Client: How does a binder grip a site where leucines and alanines lie among charged side chains? The target is a bacterial rhodanese-like domain-containing protein, and my minibinder has 63 residues.

Target: MKDTTVKNIETVSTEELVIRLQQNPELQLWNVLTSEYYSNENIKGSRHVPLDQIGRELADKNLPRNTEIIVYCAGPECPQSGTAAQKLQALGYTNVKAYEGGLEEWEAAGHSIEKEKQQSAACH

Starting binder: MPEKMKEFFRDMYRENLGDEDEEVAREAERLLDLAESNDAMWDKVFDFIFMEILKKRAREAAQ

In silico complex, binder last:
């Protein structure tokens, strides 16, 4: 039971996220860290969609309002995933959850973190 | 061309705000026109619509 003000932001646990990744190949799993905080790391199967660029992502992909979207950021103390989920819900997305455990909990649980490919420096 | 992105945002503000405030619709359209030459404005349109929805909810909660 969440004690939030106007709207409850639904959350998922690490175990639930594992299940959702396995069961829905259309799942939109987003790392919403803005570029200032982004560490070039993502949960396997996710993409970097910065909180301040969600609008262009939605418009570019023309995502249906019922798309399953799970948003996350660095960990339980990072507010950006809750903010992202709140915005998406307010704008009519009906299947949005936040993974509040983020990169921190995912990695601590032993699950795969992918790093952005190094630029040309990796070839020296 | 950005026409598909503009229509996406038009659908979004119409679905969530309707036509109850012509000033909101006019401002959204101005931002959409600016977005053709400034990609950051797509994100400002998104945030503008979100803020107008919050204002609408606050007015409704105060009644």
């Amino acid at each position: 039971m969440k004690d939030t003000t106007v709207k409850n932001i639904e959350t998922v646990s690490t175990e639930e996220l594992v299940i959702r990744l396995q069961q829905n190949p259309e799942l939109q799993l987003w790392n919403v860290l803005t570029s200032e905080y982004y560490s070039n790391e993502n949960i396997k199967g996710s993409r970097h969609v910065p909180l301040d660029q969600i609008g262009r992502e939605l418009a570019d992909k023309n995502l249906p309002r019922n798309t399953e979207i799970i948003v996350y950021c660095a960990g339980p103390e990072c507010p950006q995933s809750g903010t992202a989920a709140q915005k998406l819900q307010a704008l009519g997305y009906t299947n949005v959850k936040a993974y509040e455990g983020g990169l921190e909990e995912w990695e601590a649980a032993g699950h795969s973190i992918e790093k952005e490919k190094q630029q040309s420096a990796a070839c020296h | 061309m950005p026409e598909k992105m503009k229509e996406f945002f038009r659908d979004m503000y119409r679905e969530n705000l309707g036509d109850e405030d012509e000033e909101v619709a006019r401002e959204a359209e101005r931002l959409l026109d600016l977005a053709e030459s400034n990609d950051a404005m797509w994100d400002k349109v998104f945030d503008f619509i979100f803020m107008e929805i919050l204002k609408k909810r606050a007015r409704e909660a105060a009644q």

Consultant: It has to cover the greasy surface while leaving nearby charges with water or a partner. Every structure and outcome here is computed rather than measured, so each verdict on binding is a prediction.

Client: Take each round against the best design so far. How would E15→W change the binder's engagement with the target?

Consultant: It weakens predicted engagement. E15, in the binder's first helix, forms a salt bridge with target R65. Tryptophan cannot pair charges that way and finds no lasting contact instead.

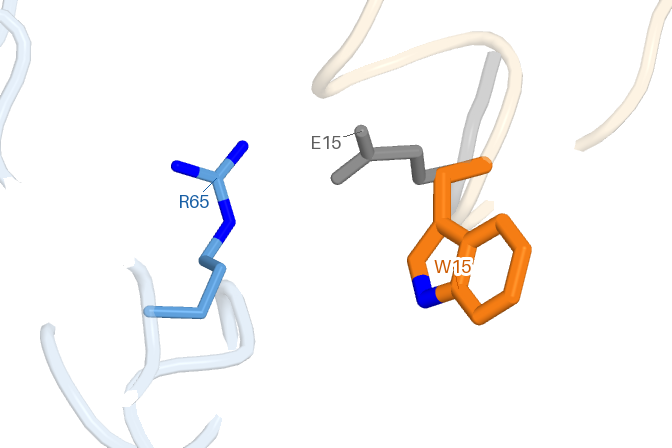
E15→W beside target R65, with the old side chain gray, the new one orange and the target blue. Only one of the repeated predictions is pictured each time, with dashes for its possible hydrogen bonds; the text follows the consensus of the predictions, so the two can differ.

Client: Does F46→Q help or hurt?

Consultant: It hurts badly in the prediction. F46, in the binder's third helix, nestles against target I54, G55, L58, K87 and L91. With glutamine, no reliable bound arrangement emerges, probably because a polar amide suits this largely nonpolar patch poorly.

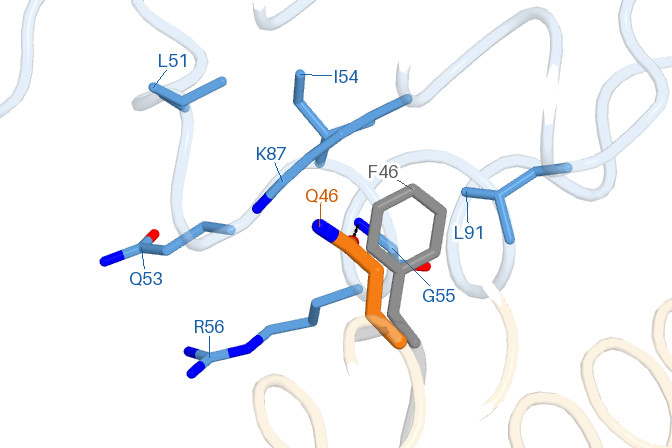
F46→Q with target residues including I54, G55, K87 and L91.

Client: How would F50→T change the interaction?

Consultant: It would be expected to weaken it. The ring, a turn past binder F46, lies against target Q86, K87 and A90, whereas the shorter threonine reaches only K87. Binder L54 picks up target A90, but binder I49 loses target L91.

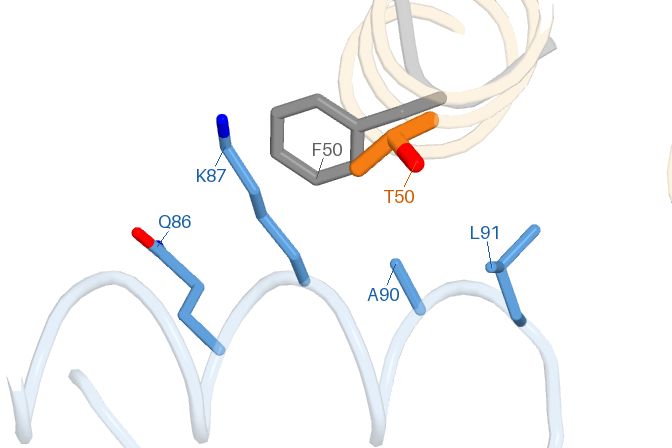
F50→T with target Q86, K87, A90 and L91.

Client: What does W42→E do to engagement?

Consultant: It greatly weakens modelled engagement. W42, in the binder's third helix, rests against target R56. Glutamate might seem a natural partner for arginine, yet the variant cannot be placed with confidence. That suggests the broad aromatic face matters more here than an opposite charge.

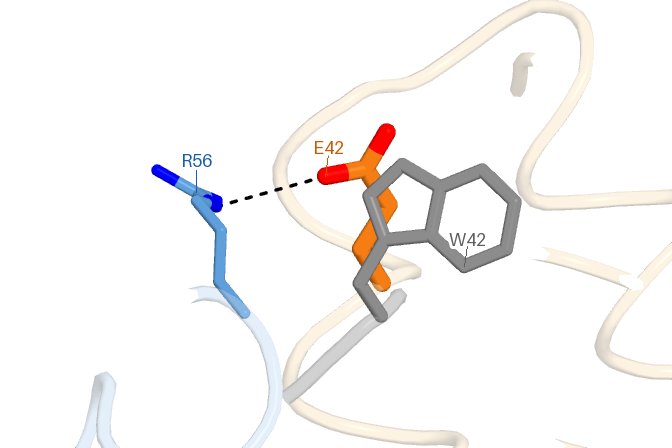
W42→E beside target R56.

Client: Does D43→E help or hurt?

Consultant: It hurts predicted binding. Binder D43 makes a salt bridge to target R56 and a hydrogen bond to its backbone. Glutamate bonds to the backbone of target G55 instead, and binder D39 takes over the salt bridge. The charge is unchanged, so the extra length probably spoils the fit.

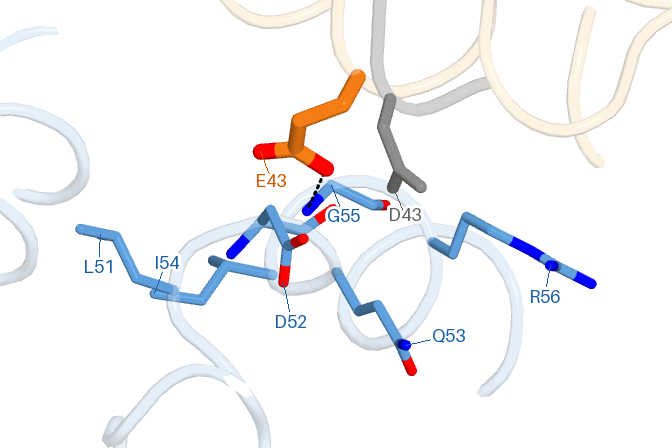
D43→E with target residues including D52, Q53, G55 and R56.

Client: How would F50→Y change the interaction?

Consultant: It would strengthen it, by the prediction, and Y50 is carried forward. Tyrosine keeps a ring against target K87 and A90, though contact with Q86 lapses. Its hydroxyl may suit the polar surroundings, but no new contact explains the gain.

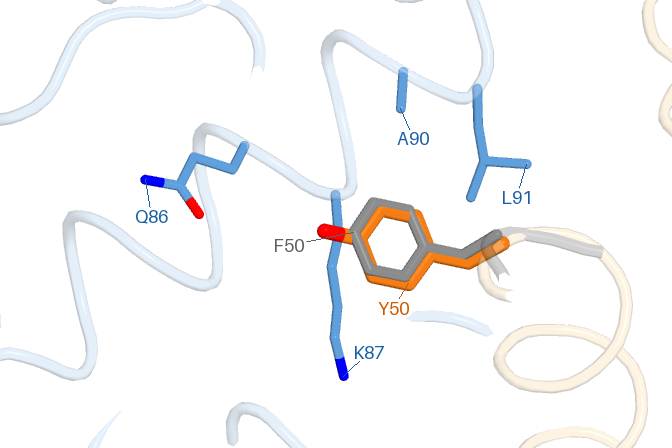
F50→Y with target Q86, K87, A90 and L91.

Client: How would M12→D change engagement?

Consultant: It sharply weakens computed engagement. M12, in the binder's first helix, leans on target L91, and the aspartate variant has no dependable placement. Burying a charge against leucine is probably too costly.

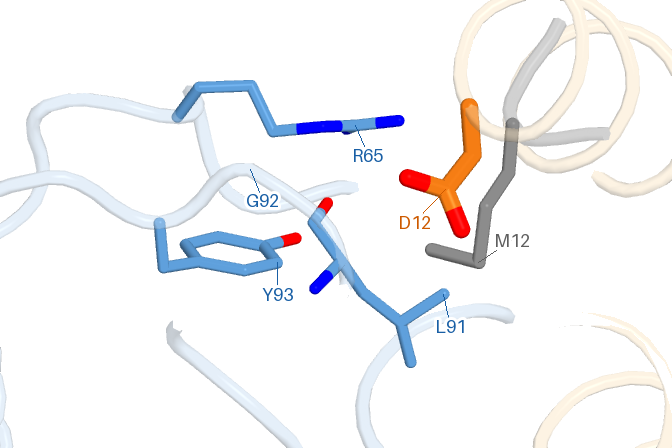
M12→D with target R65, L91, G92 and Y93.

Client: Does I49→G help or hurt?

Consultant: It is predicted to hurt severely. Binder I49 touches target L91, which glycine cannot hold. Binder I53 also loses L91, and binder M5 loses target D60. Glycine probably leaves a gap and may loosen the third helix.

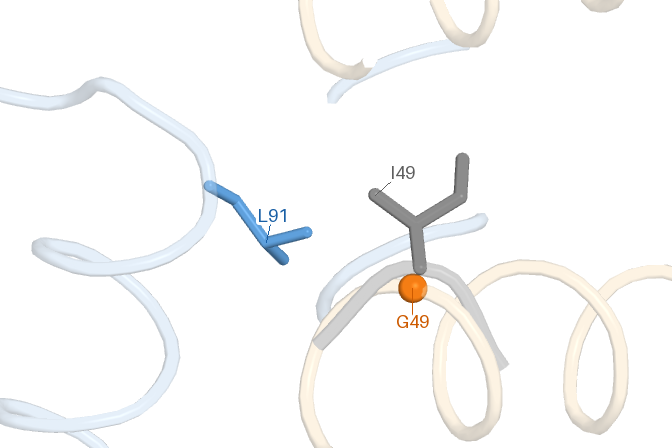
I49→G beside target L91.

Client: How would N16→L/L54→E change the interaction?

Consultant: It likely wouldn't change it, as modelled, and neither swap is kept. In the best design so far, binder N16 only grazes target A90 and L91, while leucine settles against L91. Binder position 54, previously out of steady contact, now brushes target Q86 and A90, and binder Y50 gains a hydrogen bond to Q86. These additions bring no clear net benefit.

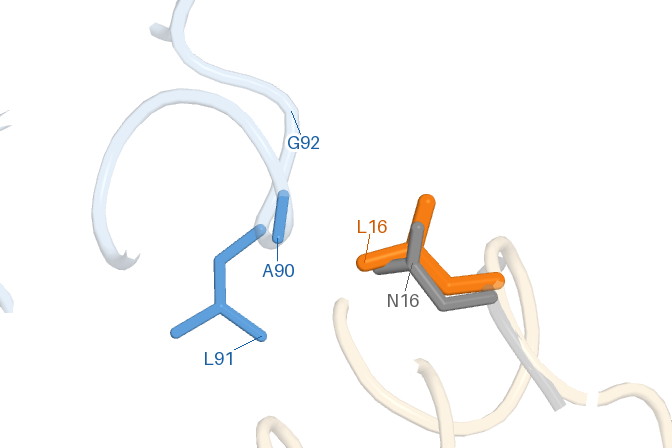
N16→L with target A90, L91 and G92.

Client: What does D39→T do to engagement?

Consultant: It weakens predicted engagement. D39, in the binder's third helix, only skims target R56, and threonine makes fuller contact, so packing doesn't explain the loss. Removing a negative charge near arginine might.

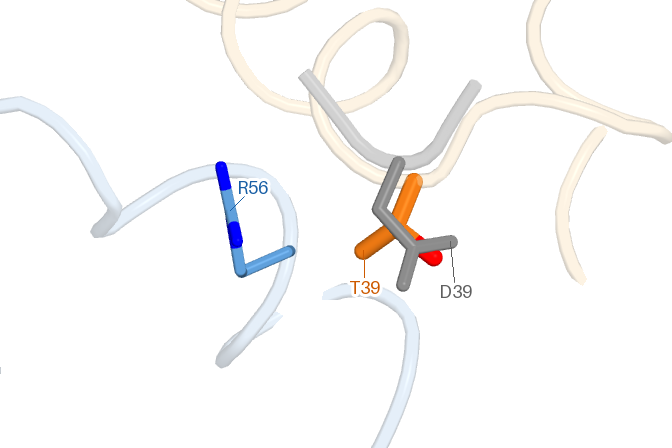
D39→T beside target R56.

Client: Does M1→S/I49→M help or hurt?

Consultant: It helps, by the prediction, and both swaps stay. At the binder's tip, serine gives up a faint contact with target D60. Methionine at 49 still meets target L91, and binder M12 gains contact with target R65. A flexible chain may fit around the leucine better, but neither swap can be credited alone.

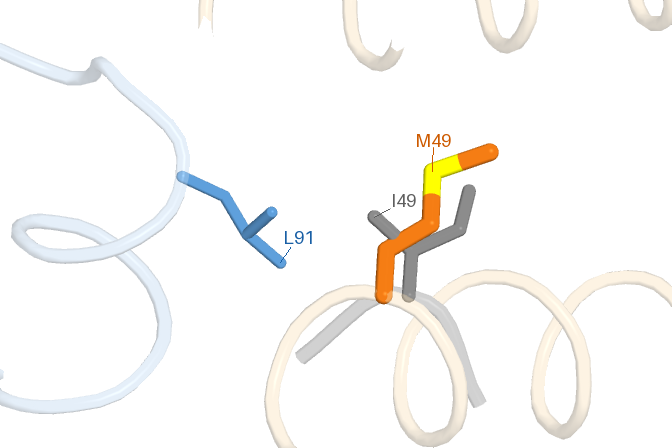
I49→M beside target L91.

Client: How would F46→K change the interaction?

Consultant: It would be expected to weaken it greatly, and the bound arrangement becomes uncertain. Lysine removes the ring from target I54, L58 and L91 and would bring a positive charge near target K87, both plausible penalties.

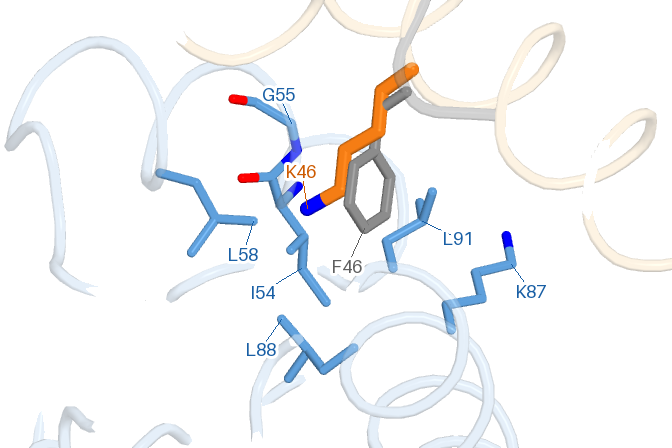
F46→K laid onto the earlier design's pose, with target residues including I54, L58, K87 and L91.

Client: How would N16→V change engagement?

Consultant: It weakens modelled engagement. In the best design so far, N16 on the binder's first helix hydrogen-bonds to the backbone of target L91. Valine keeps the packing but loses that bond, a likely cost. Leucine was tolerated earlier, but it came with another swap, in a design lacking the bond.

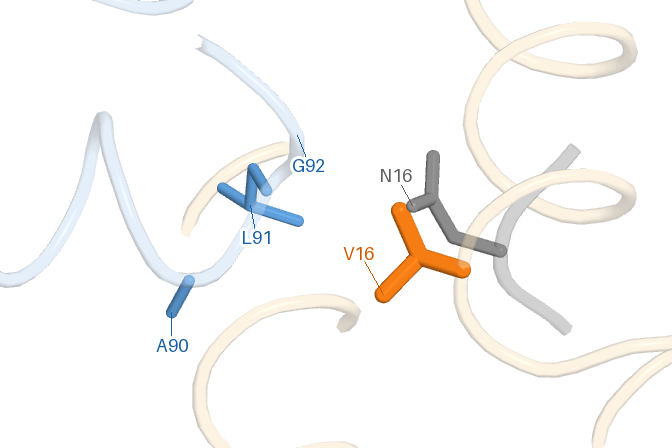
N16→V with target A90, L91 and G92.

Client: Does D43→F help or hurt?

Consultant: It hurts computed binding. The binder's aspartate now hydrogen-bonds to the backbone of target G55 and R56 and pairs with the charge of R56. Phenylalanine can do neither and merely brushes target D52. Binder D39 again picks up the salt bridge, apparently without making up the loss.

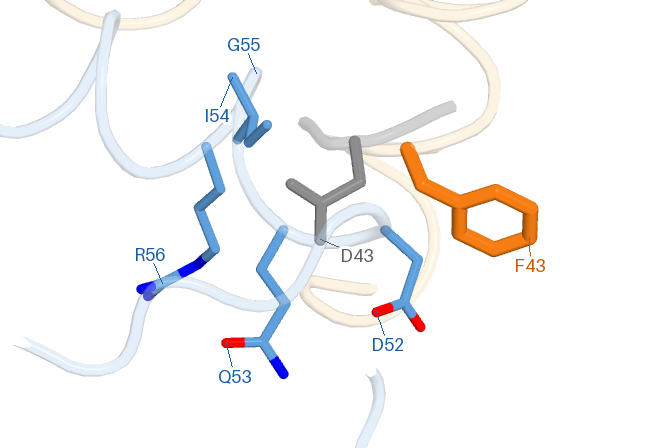
D43→F with target D52, Q53, I54, G55 and R56.

Client: How would I53→V change the interaction?

Consultant: It would strengthen the predicted interaction, so V53 is kept. Isoleucine, in the binder's third helix, touches target A90 and L91, while valine touches only A90. The smaller group may ease crowding, though the contacts alone don't explain the improvement.

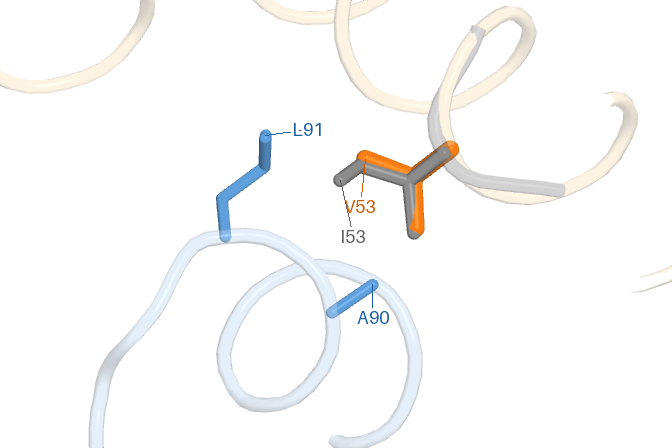
I53→V with target A90 and L91.

Client: What does F46→I do to engagement?

Consultant: It weakens predicted engagement by a wide margin. Isoleucine holds on to target G55 and L91 but loses I54, L58 and K87. Being nonpolar seems insufficient here without the ring's reach and shape.

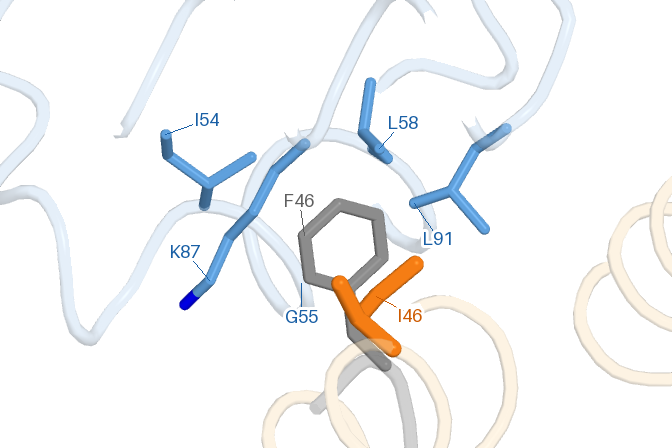
F46→I with target I54, G55, L58, K87 and L91.

Client: Does N16→F/W42→D help or hurt?

Consultant: It hurts heavily, as modelled. Binder F16 lies against target L91 and G92 without the backbone hydrogen bond. Binder D42 still meets target R56, but binder D43 stops packing there, and binder F8 and M12 lose target R65. Both positions fared poorly with single swaps, so either could contribute.

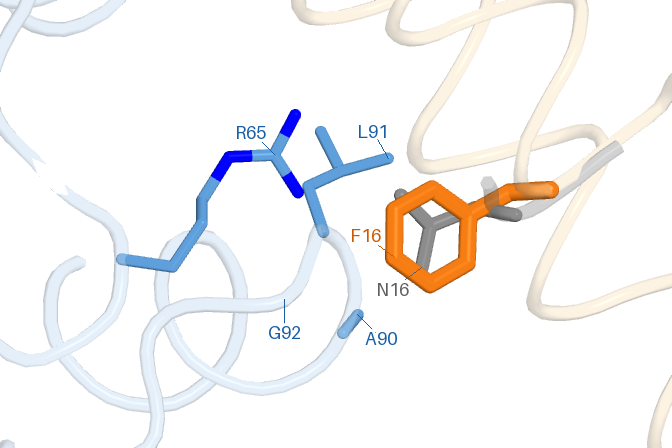
N16→F with target R65, A90, L91 and G92.

Client: How would F8→W/V53→M change the interaction?

Consultant: It would be expected to weaken it greatly. On the binder's first helix, tryptophan keeps target L58 and A59 but trades N62 and R65 for a hydrogen bond to Y93. Binder M53 reaches target L91 as well as A90. The binder shifts: its D39 and F46 gain contacts with target R56, its F9 leaves target G55 and A59, and its N16 loses the backbone bond. Extra bulk may displace it, but the two swaps' effects cannot be separated.

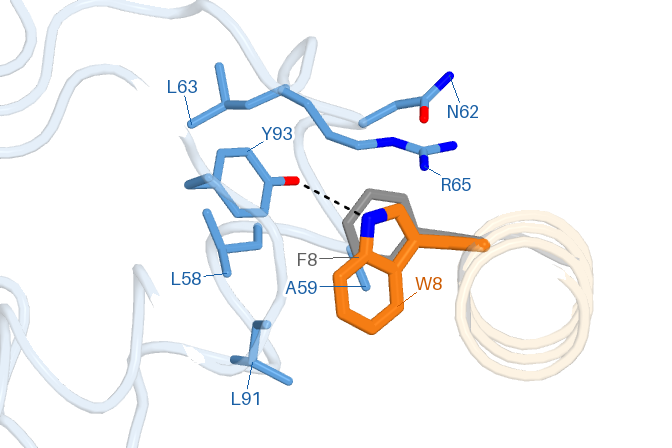
F8→W with target residues including L58, A59, N62, R65 and Y93.

Client: Which design comes out best overall?

Consultant: The one carrying M1→S/I49→M/F50→Y/I53→V. Its predicted binding is far better than the start's, and its interface is modelled with confidence.

Its sequence: SPEKMKEFFRDMYRENLGDEDEEVAREAERLLDLAESNDAMWDKVFDFMYMEVLKKRAREAAQ

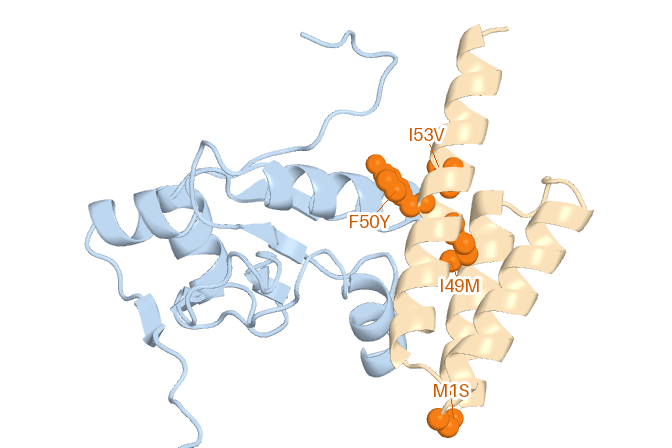
The final complex, with the target pale blue, the binder pale orange and side chains that differ from the start as orange spheres.

Client: So what does this target want from a binder?

Consultant: The predictions favor nonpolar cover for target L58, A90 and L91, supplied by the binder's first and third helices. On the binder, that means phenylalanine at 46, methionine at 12 and a substantial greasy side chain such as methionine at 49, flanked by tyrosine at 50 and a compact valine at 53. Binder F8 extends the cover toward target A59.

Around that core, they favor closely matched partners: binder W42 and the short acid D43 for target R56, with binder D39 nearby, binder E15 for target R65, and binder N16 for the backbone of target L91. They argue against putting charged or polar groups in the core, hollowing out position 49, giving up the rings at 42, 46 or 50, and enlarging 8 and 53 together.